Engineer: A tryptophan on a loop stands out at this site, beside strands bearing valines and charged side chains. The target is an NfeD-like C-terminal partner-binding domain, and the binder is a nanobody, numbered sequentially along its chain.

Target: MHSDLSPSGRTGVLLVGTRGQRGPGEVLIRIRGGLETFLAWSDTELPKGTTVLVVDTRGRRTVDVVAWDASEPTS

Starting nanobody: QVQLVESGGGLVQPGGSLRLSCAASGSISGINVMGWYRQAPGKQRELVAHITSGGYPDYADSVKGRFTISRDNAKNTVYLQMNSLKPEDTAVYYCNERRFSRSGGGPGNIEVYNSWGQGTQVTVSS

Predicted complex (target, then binder):
């Protein structure tokens, strides 16, 4: 079950920008006492250097991310 | 359906402290972000602080060093410790929870759900 080893809920920085549906980027995450890189998909393009939140995983070191600095509450 | 119950607002003198609490009820699957926004009269609502379910906080520049956000995942509750309060901090403070779920089946397609509390007044005045 557990999320101790999961990247979900952690933040990271994009080392390679995402390209929306055209392709993943790469996110650097502090996990397991170190730094690890995951392939990162997002709905829109996010540039290199963006801080992101990991919201789900897809296996094979692939995650779904959203921009962390976004405050876009849907009322 | 998530309900957010806020407490801790009030009237304090400049330099004083308050601690806000916000408890979320209802089922949560996956990760969330909880935090606080504020709205002063005549201004737009702005982020104060938020924290992920993994414990990663972020703060508005205007409150860094004075405010601390924390959460207790077992109680699904977020706290905002507000120290060194200034008149500029006077506002209605709203608790927010953002949840994320897959949508559409494709990579990166994430649906965001927001819930808001009713707000608690913080007034900093001599």
């Amino acid at each position: 079950m557990h999320s101790d080893l999961s990247p979900s809920g952690r933040t990271g920085v994009l080392l390679v920008g995402t390209r929306g549906q055209r392709g993943p980027g790469e996110v650097l995450i502090r996990i397991r006492g170190g730094l690890e890189t995951f392939l990162a998909w997002s709905d829109t393009e996010l540039p290199k250097g963006t801080t992101v939140l990991v919201v789900d995983t897809r296996g094979r070191r692939t995650v779904d991310v959203v921009a962390w600095d976004a405050s876009e509450p849907t009322s | 359906q998530v309900q957010l119950v806020e407490s801790g607002g009030g009237l304090v003198q400049p330099g004083g402290s308050l601690r806000l609490s916000c408890a979320a009820s209802g089922s949560i699957s996956g990760i969330n972000v909880m935090g606080w926004y504020r709205q002063a009269p005549g201004k737009q609502r702005e982020l104060v602080a938020h924290i992920t379910s993994g414990g990663y906080p972020d703060y508005a520049d205007s409150v860094k060093g004075r405010f601390t956000i924390s959460r207790d995942n077992a109680k699904n509750t977020v706290y905002l410790q507000m120290n060194s309060l200034k008149p500029e901090d006077t506002a209605v403070y709203y608790c927010n929870e953002r949840r994320f779920s897959r949508s559409g089946g494709g990579p990166g397609n994430i649906e965001v759900y927001n819930s808001w509390g009713q707000g608690t007044q913080v007034t900093v005045s001599s």

Analyst: All the complexes are models, so both structures and binding outcomes are predicted rather than measured. That tryptophan is the target's Trp68, initially touched by the binder's Val33, His50 and Thr52. CDR3 reaches across target Val55 and Val66 toward Asp56, Arg58 and Asp64. Each mutant is compared with the reference, the best design so far.

Engineer: What does N114S do in CDR3?

Analyst: Predicted binding is about the same. The binder's Asn114 only grazes target Pro73 and Thr74, and serine makes no lasting contact, so there seems little to lose. The reference stays.

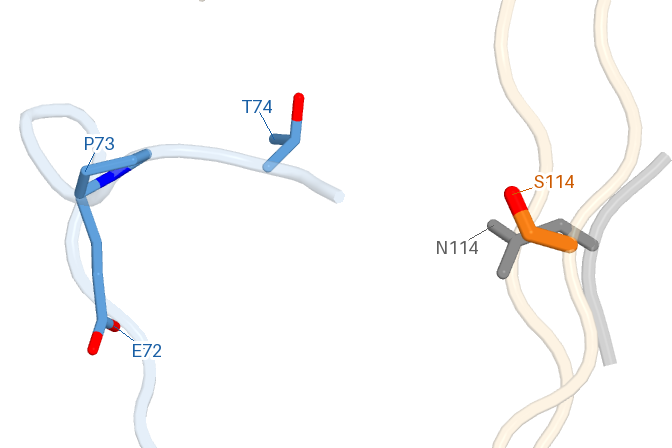
N114S near target Glu72, Pro73 and Thr74, with the old side chain gray, the new one orange and target residues blue. Only one of the repeated predictions is pictured each time, with dashes for its possible hydrogen bonds; some don't hold up in repeat predictions, and the text doesn't count them.

Engineer: And R102K, also in CDR3?

Analyst: It comes out behind in the prediction. The binder's Arg102 forms salt bridges with target Asp56 and Asp64 and hydrogen-bonds to the Thr57 backbone. The lysine mutant has no reliable placement. Lysine keeps the charge, but probably cannot engage several partners as arginine's broad guanidinium group does.

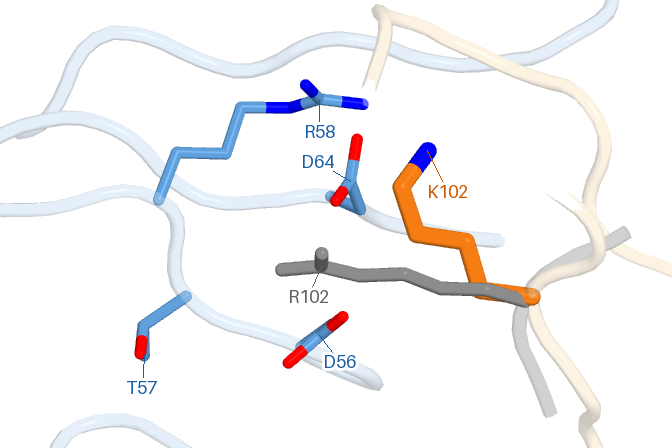
R102K with target Asp56, Thr57, Arg58 and Asp64.

Engineer: How does G54N fare in CDR2?

Analyst: Predicted affinity is essentially unchanged. Glycine skims target Gly9, whereas asparagine rests against it and hydrogen-bonds to the Ser8 backbone. However, the binder loses Thr52's hydrogen bond to Gly9 and Arg102's salt bridge to Asp64, so the changes may cancel.

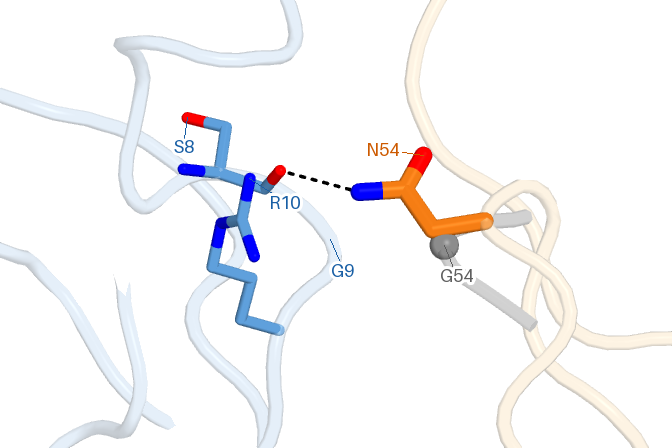
G54N with target Ser8, Gly9 and Arg10.

Engineer: What about V33N, P57V and G105Y together?

Analyst: Predicted binding is weaker, and the complex is too uncertain to read. In the reference, CDR1's Val33 lies against target Trp68, CDR2's Pro57 has no steady partner, and CDR3's Gly105 brushes target Arg58. A polar amide may suit the tryptophan poorly, but none of the mutations can be blamed individually.

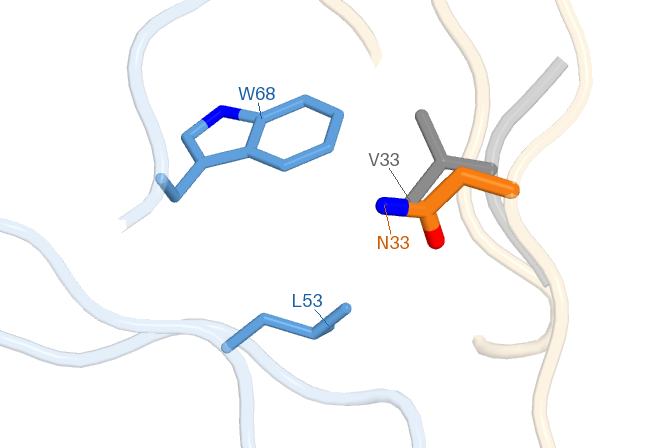
V33N with target Leu53 and Trp68.

Engineer: What happens with I110V in CDR3?

Analyst: The prediction puts it level with the reference. Isoleucine sits against target Val55, Asp64 and Val66, while the shorter valine only just reaches the two valines. That packing appears dispensable.

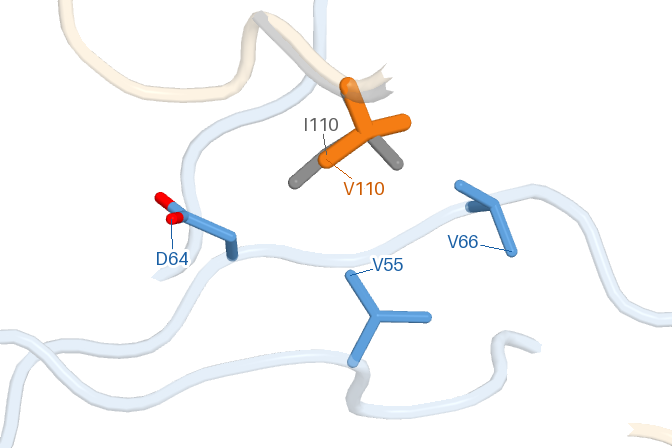
I110V with target Val55, Asp64 and Val66.

Engineer: And R98L, near the start of CDR3?

Analyst: It is expected to reduce affinity. The binder's Arg98 hydrogen-bonds to the backbone of target Ala70, which a leucine side chain cannot do. That may be the cause, though the mutant's position is too uncertain to confirm it.

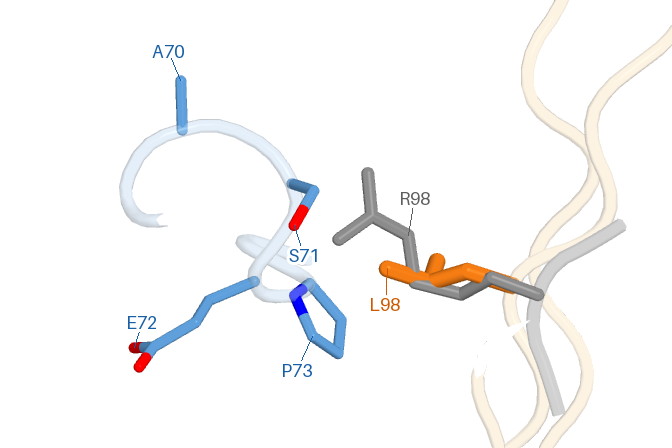
R98L with target Ala70, Ser71, Glu72 and Pro73.

Engineer: How about combining V33A, I51L and G108R?

Analyst: Predicted affinity hardly moves. The binder's Ala33 still touches target Trp68, while Leu51 loses isoleucine's faint contact with it. In CDR3, Gly108's backbone hydrogen bonds to target Asp43 and Asp64 give way to an arginine beside the like-charged Arg58. New contacts, including binder Tyr37 bonding to the Ala70 backbone, may compensate. The starting design remains the reference.

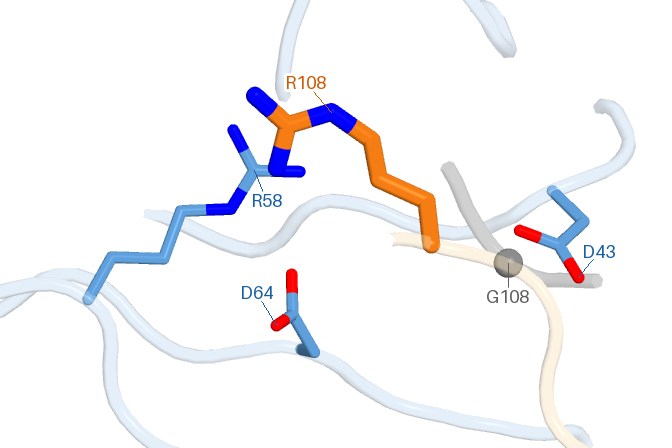
G108R with target Asp43, Arg58 and Asp64, the old binder laid onto the new pose.

Engineer: What does N109Y do in CDR3?

Analyst: It comes out ahead in the prediction. Asparagine hardly reaches target Gln21 and Asp43. Tyrosine lies across target Val55, Asp56 and Asp64 and hydrogen-bonds to Asp56, so a ring with a polar tip seems to suit this partly greasy, partly acidic surface. The pose also shifts, bringing binder Arg98 and Phe100 against Trp68. N109Y enters the reference.

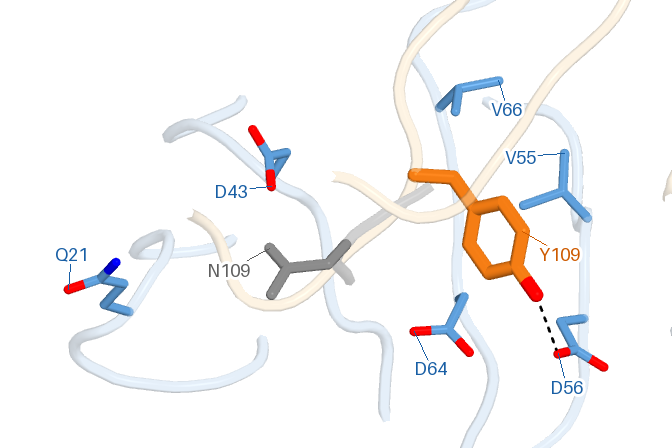
N109Y with target Gln21, Asp43, Val55, Asp56, Asp64 and Val66.

Engineer: What of G54R, G108H and I110T together?

Analyst: Predicted binding is much weaker. The binder's Arg54 gains a salt bridge to target Asp56, and Thr110 touches Asp43 as isoleucine does. His108 leans on target Gln21, Trp41 and Asp43, replacing glycine's backbone hydrogen bond to Asp43. The pose moves, and binder Ser103 and Gly105 lose their bonds to Asp43 and Gln21. The new salt bridge evidently cannot rescue the combination.

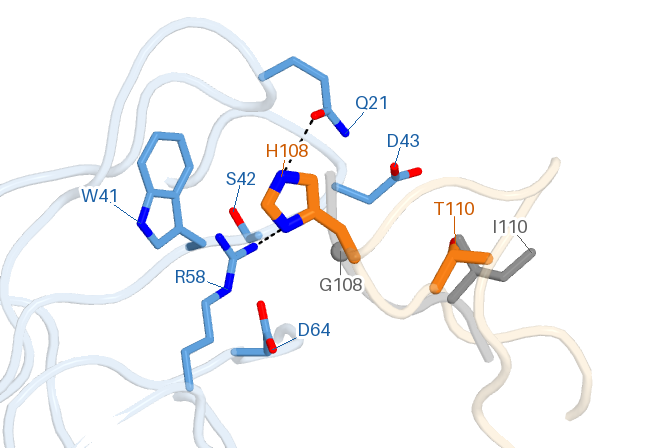
G108H and I110T with target Gln21, Trp41, Asp43, Arg58 and Asp64.

Engineer: And T52V in CDR2?

Analyst: Predicted affinity is higher. Threonine now touches only target Gly9, while valine also reaches Leu53. Swapping a hydroxyl for a methyl plausibly suits that leucine. The binder's Tyr56 also gains a backbone hydrogen bond with target Ser8, although Phe100 loses contact with Leu53 and Val55. T52V is carried forward.

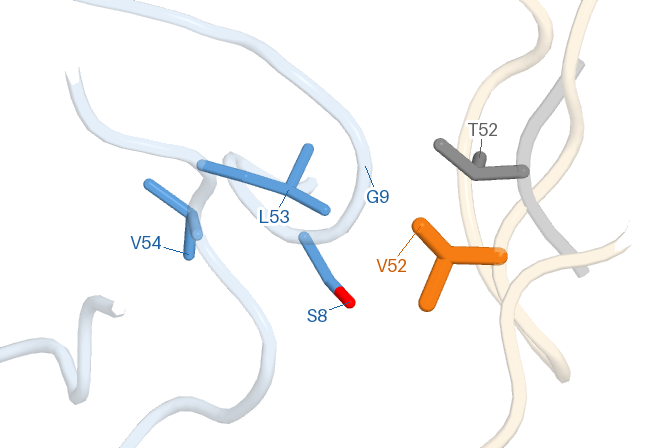
T52V with target Ser8, Gly9, Leu53 and Val54.

Engineer: What does G108Y do by itself?

Analyst: It comes out far behind in the prediction. Tyrosine lies against target Gln21, Trp41, Ser42 and Asp43, but glycine's backbone bond to Asp43 disappears, as do the bonds from binder Ser103 to Asp43 and Gly105 to Gln21. In this loop arrangement, the ring seems to displace useful polar contacts.

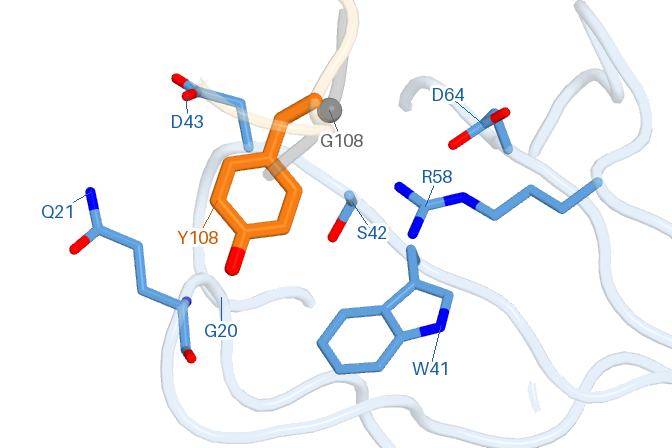
G108Y with target Gln21, Trp41, Ser42 and Asp43.

Engineer: And G108F?

Analyst: Predicted binding is weaker, though the drop is smaller. Phenylalanine meets the same target residues and the same hydrogen bonds vanish, which points to the ring's bulk as the shared problem. The reference keeps its glycine.

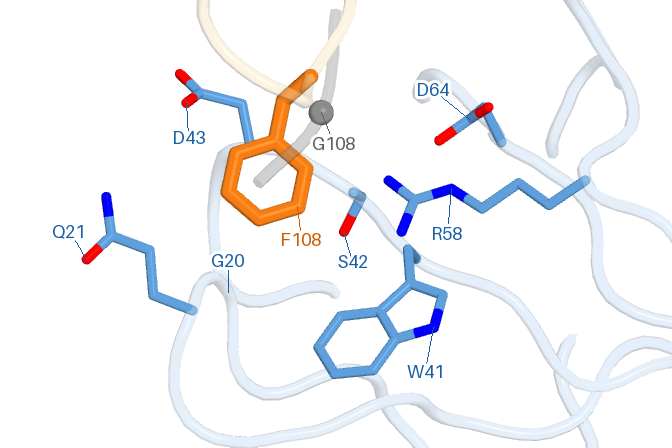
G108F with target Gln21, Trp41, Ser42 and Asp43.

Engineer: What happens with F100P in CDR3?

Analyst: It is expected to reduce affinity sharply. The binder's Phe100 rests on target Val66, and the proline mutant finds no convincing position. Proline removes the aromatic ring and constrains the backbone, and either could matter.

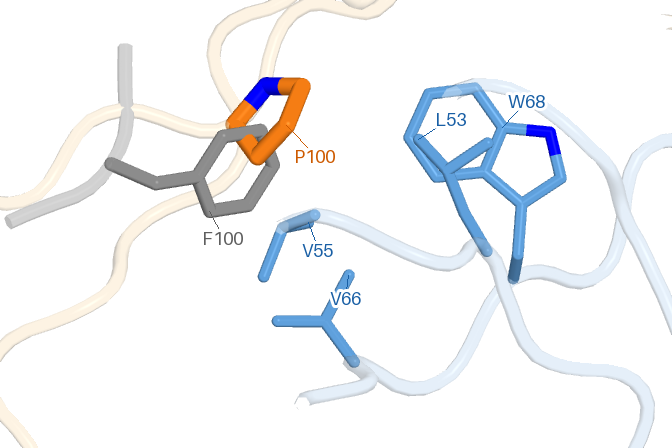
F100P with target Leu53, Val55, Val66 and Trp68.

Engineer: How does I31Y fare in CDR1?

Analyst: Predicted affinity is lower. Both side chains touch target Val55, but with tyrosine, binder Val33 and Val52 lose Leu53, and Tyr56 loses its backbone bond with Ser8. The larger ring may push its neighbors away from the target.

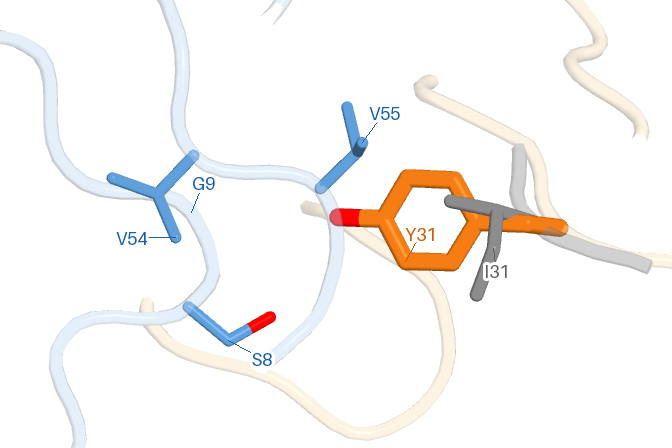
I31Y with target Ser8, Gly9, Val54 and Val55.

Engineer: What about P107N, G108Y and V112D together in CDR3?

Analyst: This mutant comes out ahead in the prediction and becomes the reference. Like proline, Asn107 touches target Trp41 and Asp43, but its amide also allows hydrogen bonds to the Ser42 backbone and Arg58. Tyr108 keeps a backbone bond with Asp43 and now covers Val55, Asp56 and Asp64, hydrogen-bonding to Asp56, while binder Tyr109 meets Asp43. Position 112 has no steady contact before or after.

G108Y alone is predicted to be very costly, so its partners apparently let the loop rearrange and place the ring on a different surface. Their separate contributions are unknown.

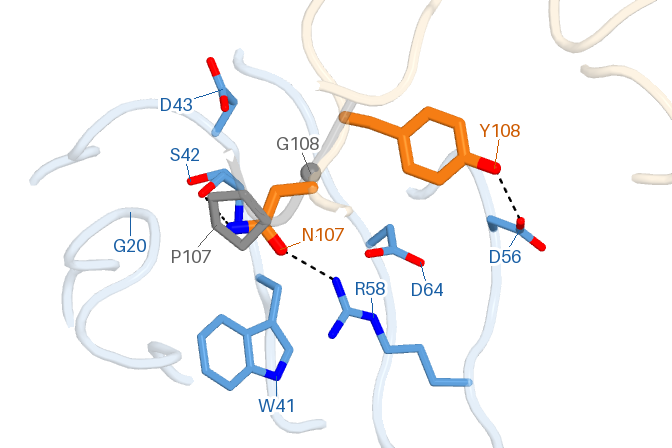
P107N and G108Y with target Trp41, Ser42, Asp43, Asp56, Arg58 and Asp64.

Engineer: And Y56H in CDR2?

Analyst: Predicted binding is much as before. Histidine loses tyrosine's contact with target Arg10 but keeps the backbone hydrogen bond with Ser8, suggesting that the main chain matters more here. The reference keeps tyrosine.

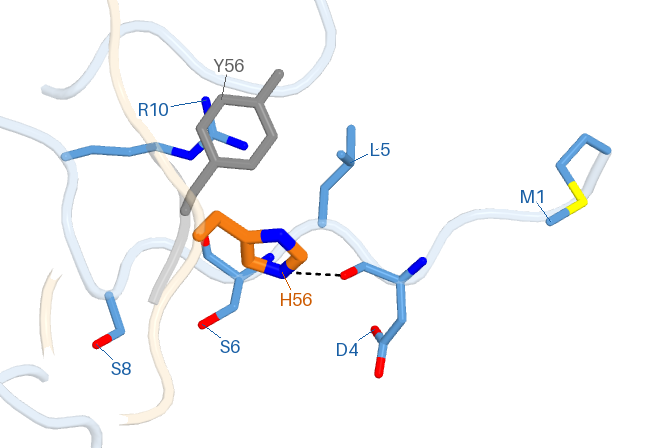
Y56H with target Ser6, Ser8 and Arg10.

Engineer: What does F100N do?

Analyst: Predicted affinity is far lower, with no dependable model of the complex. In this reference, Phe100 covers target Leu53, Val55 and Val66. Asparagine lacks proline's backbone constraint yet also fares badly, which suggests that this patch needs a large nonpolar side chain.

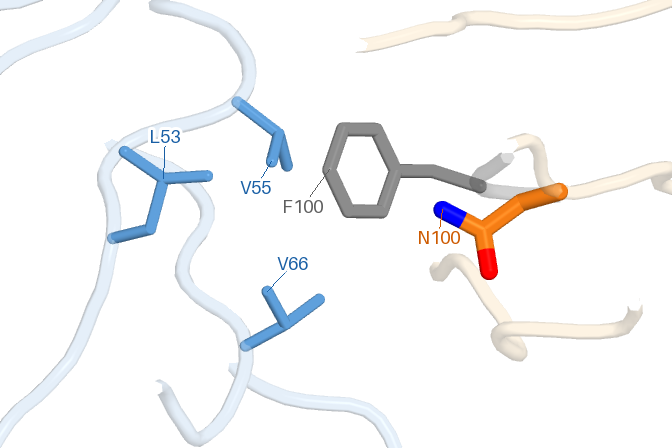
F100N with target Leu53, Val55 and Val66.

Engineer: How about G106A in CDR3?

Analyst: It falls far behind in the prediction. Glycine only brushes target Arg58 and Asp64, and alanine has no steady contact, so direct packing explains little. Elsewhere, binder Arg102 loses its salt bridge to Asp56, Ser103 its bond to Asp43, and Phe100 its contact with Leu53. The loop may need a backbone turn that glycine makes easily.

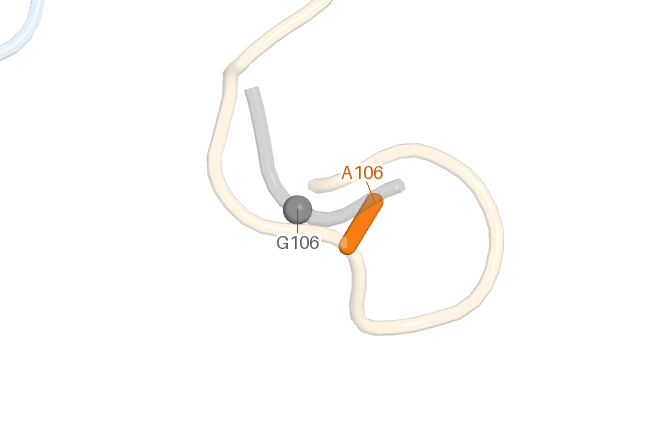
G106A, with no target residue close enough to be drawn.

Engineer: And Y108I?

Analyst: It is expected to enhance affinity. Isoleucine keeps contact with target Val55 and Asp64, while giving up tyrosine's hydrogen bonds to Asp43 and Asp56. Binder Arg102 regains its salt bridge to Asp64, and Val52 reaches Val55. A compact nonpolar side chain may cover the valine while leaving the arginine more room. This mutant becomes the reference.

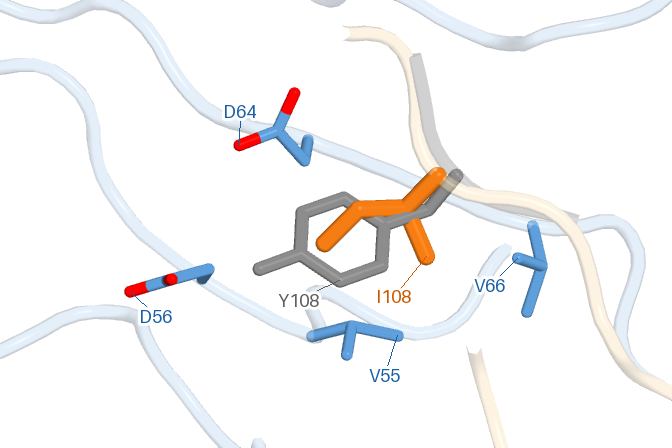
Y108I with target Val55, Asp56, Asp64 and Val66.

Engineer: Which design is best overall?

Analyst: That one, which carries T52V, P107N, G108I, N109Y and V112D relative to the start. Its predicted binding is far stronger than the starting nanobody's, and its interface is modelled with confidence.

Final nanobody: QVQLVESGGGLVQPGGSLRLSCAASGSISGINVMGWYRQAPGKQRELVAHIVSGGYPDYADSVKGRFTISRDNAKNTVYLQMNSLKPEDTAVYYCNERRFSRSGGGNIYIEDYNSWGQGTQVTVSS

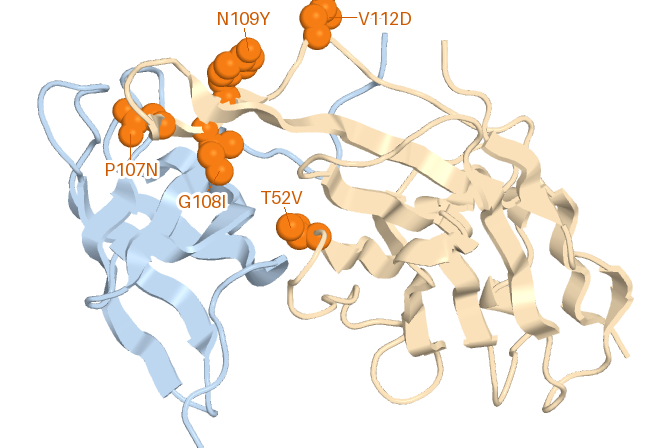
The whole final complex, with the target pale blue, the binder pale orange and side chains that differ from the start as orange spheres.

Engineer: So what does this target want from a binder?

Analyst: The predictions favor nonpolar cover for the target's Leu53, Val55 and Val66, supplied by the binder's Val52, aromatic Phe100 and compact Ile108, with Val33 and His50 against Trp68. Beside that patch, they favor arginine at binder position 102 to pair with target Asp56 and Asp64.

They also favor a CDR3 that presents polar groups to target Ser42, Asp43 and Arg58, through Ser103, Asn107 and the backbone of Gly106, with Tyr109 alongside Asp43. In CDR2, position 56 offers its backbone to target Ser8 and accepts either tyrosine or histidine.

The models disfavor proline or asparagine at binder position 100, lysine at 102, leucine at 98, tyrosine at 31 and even a methyl group at 106. A ring at 108 is disfavored when it lands against target Gln21 and Trp41 and the loop's hydrogen bonds give way, so that position has to be chosen together with its neighbors.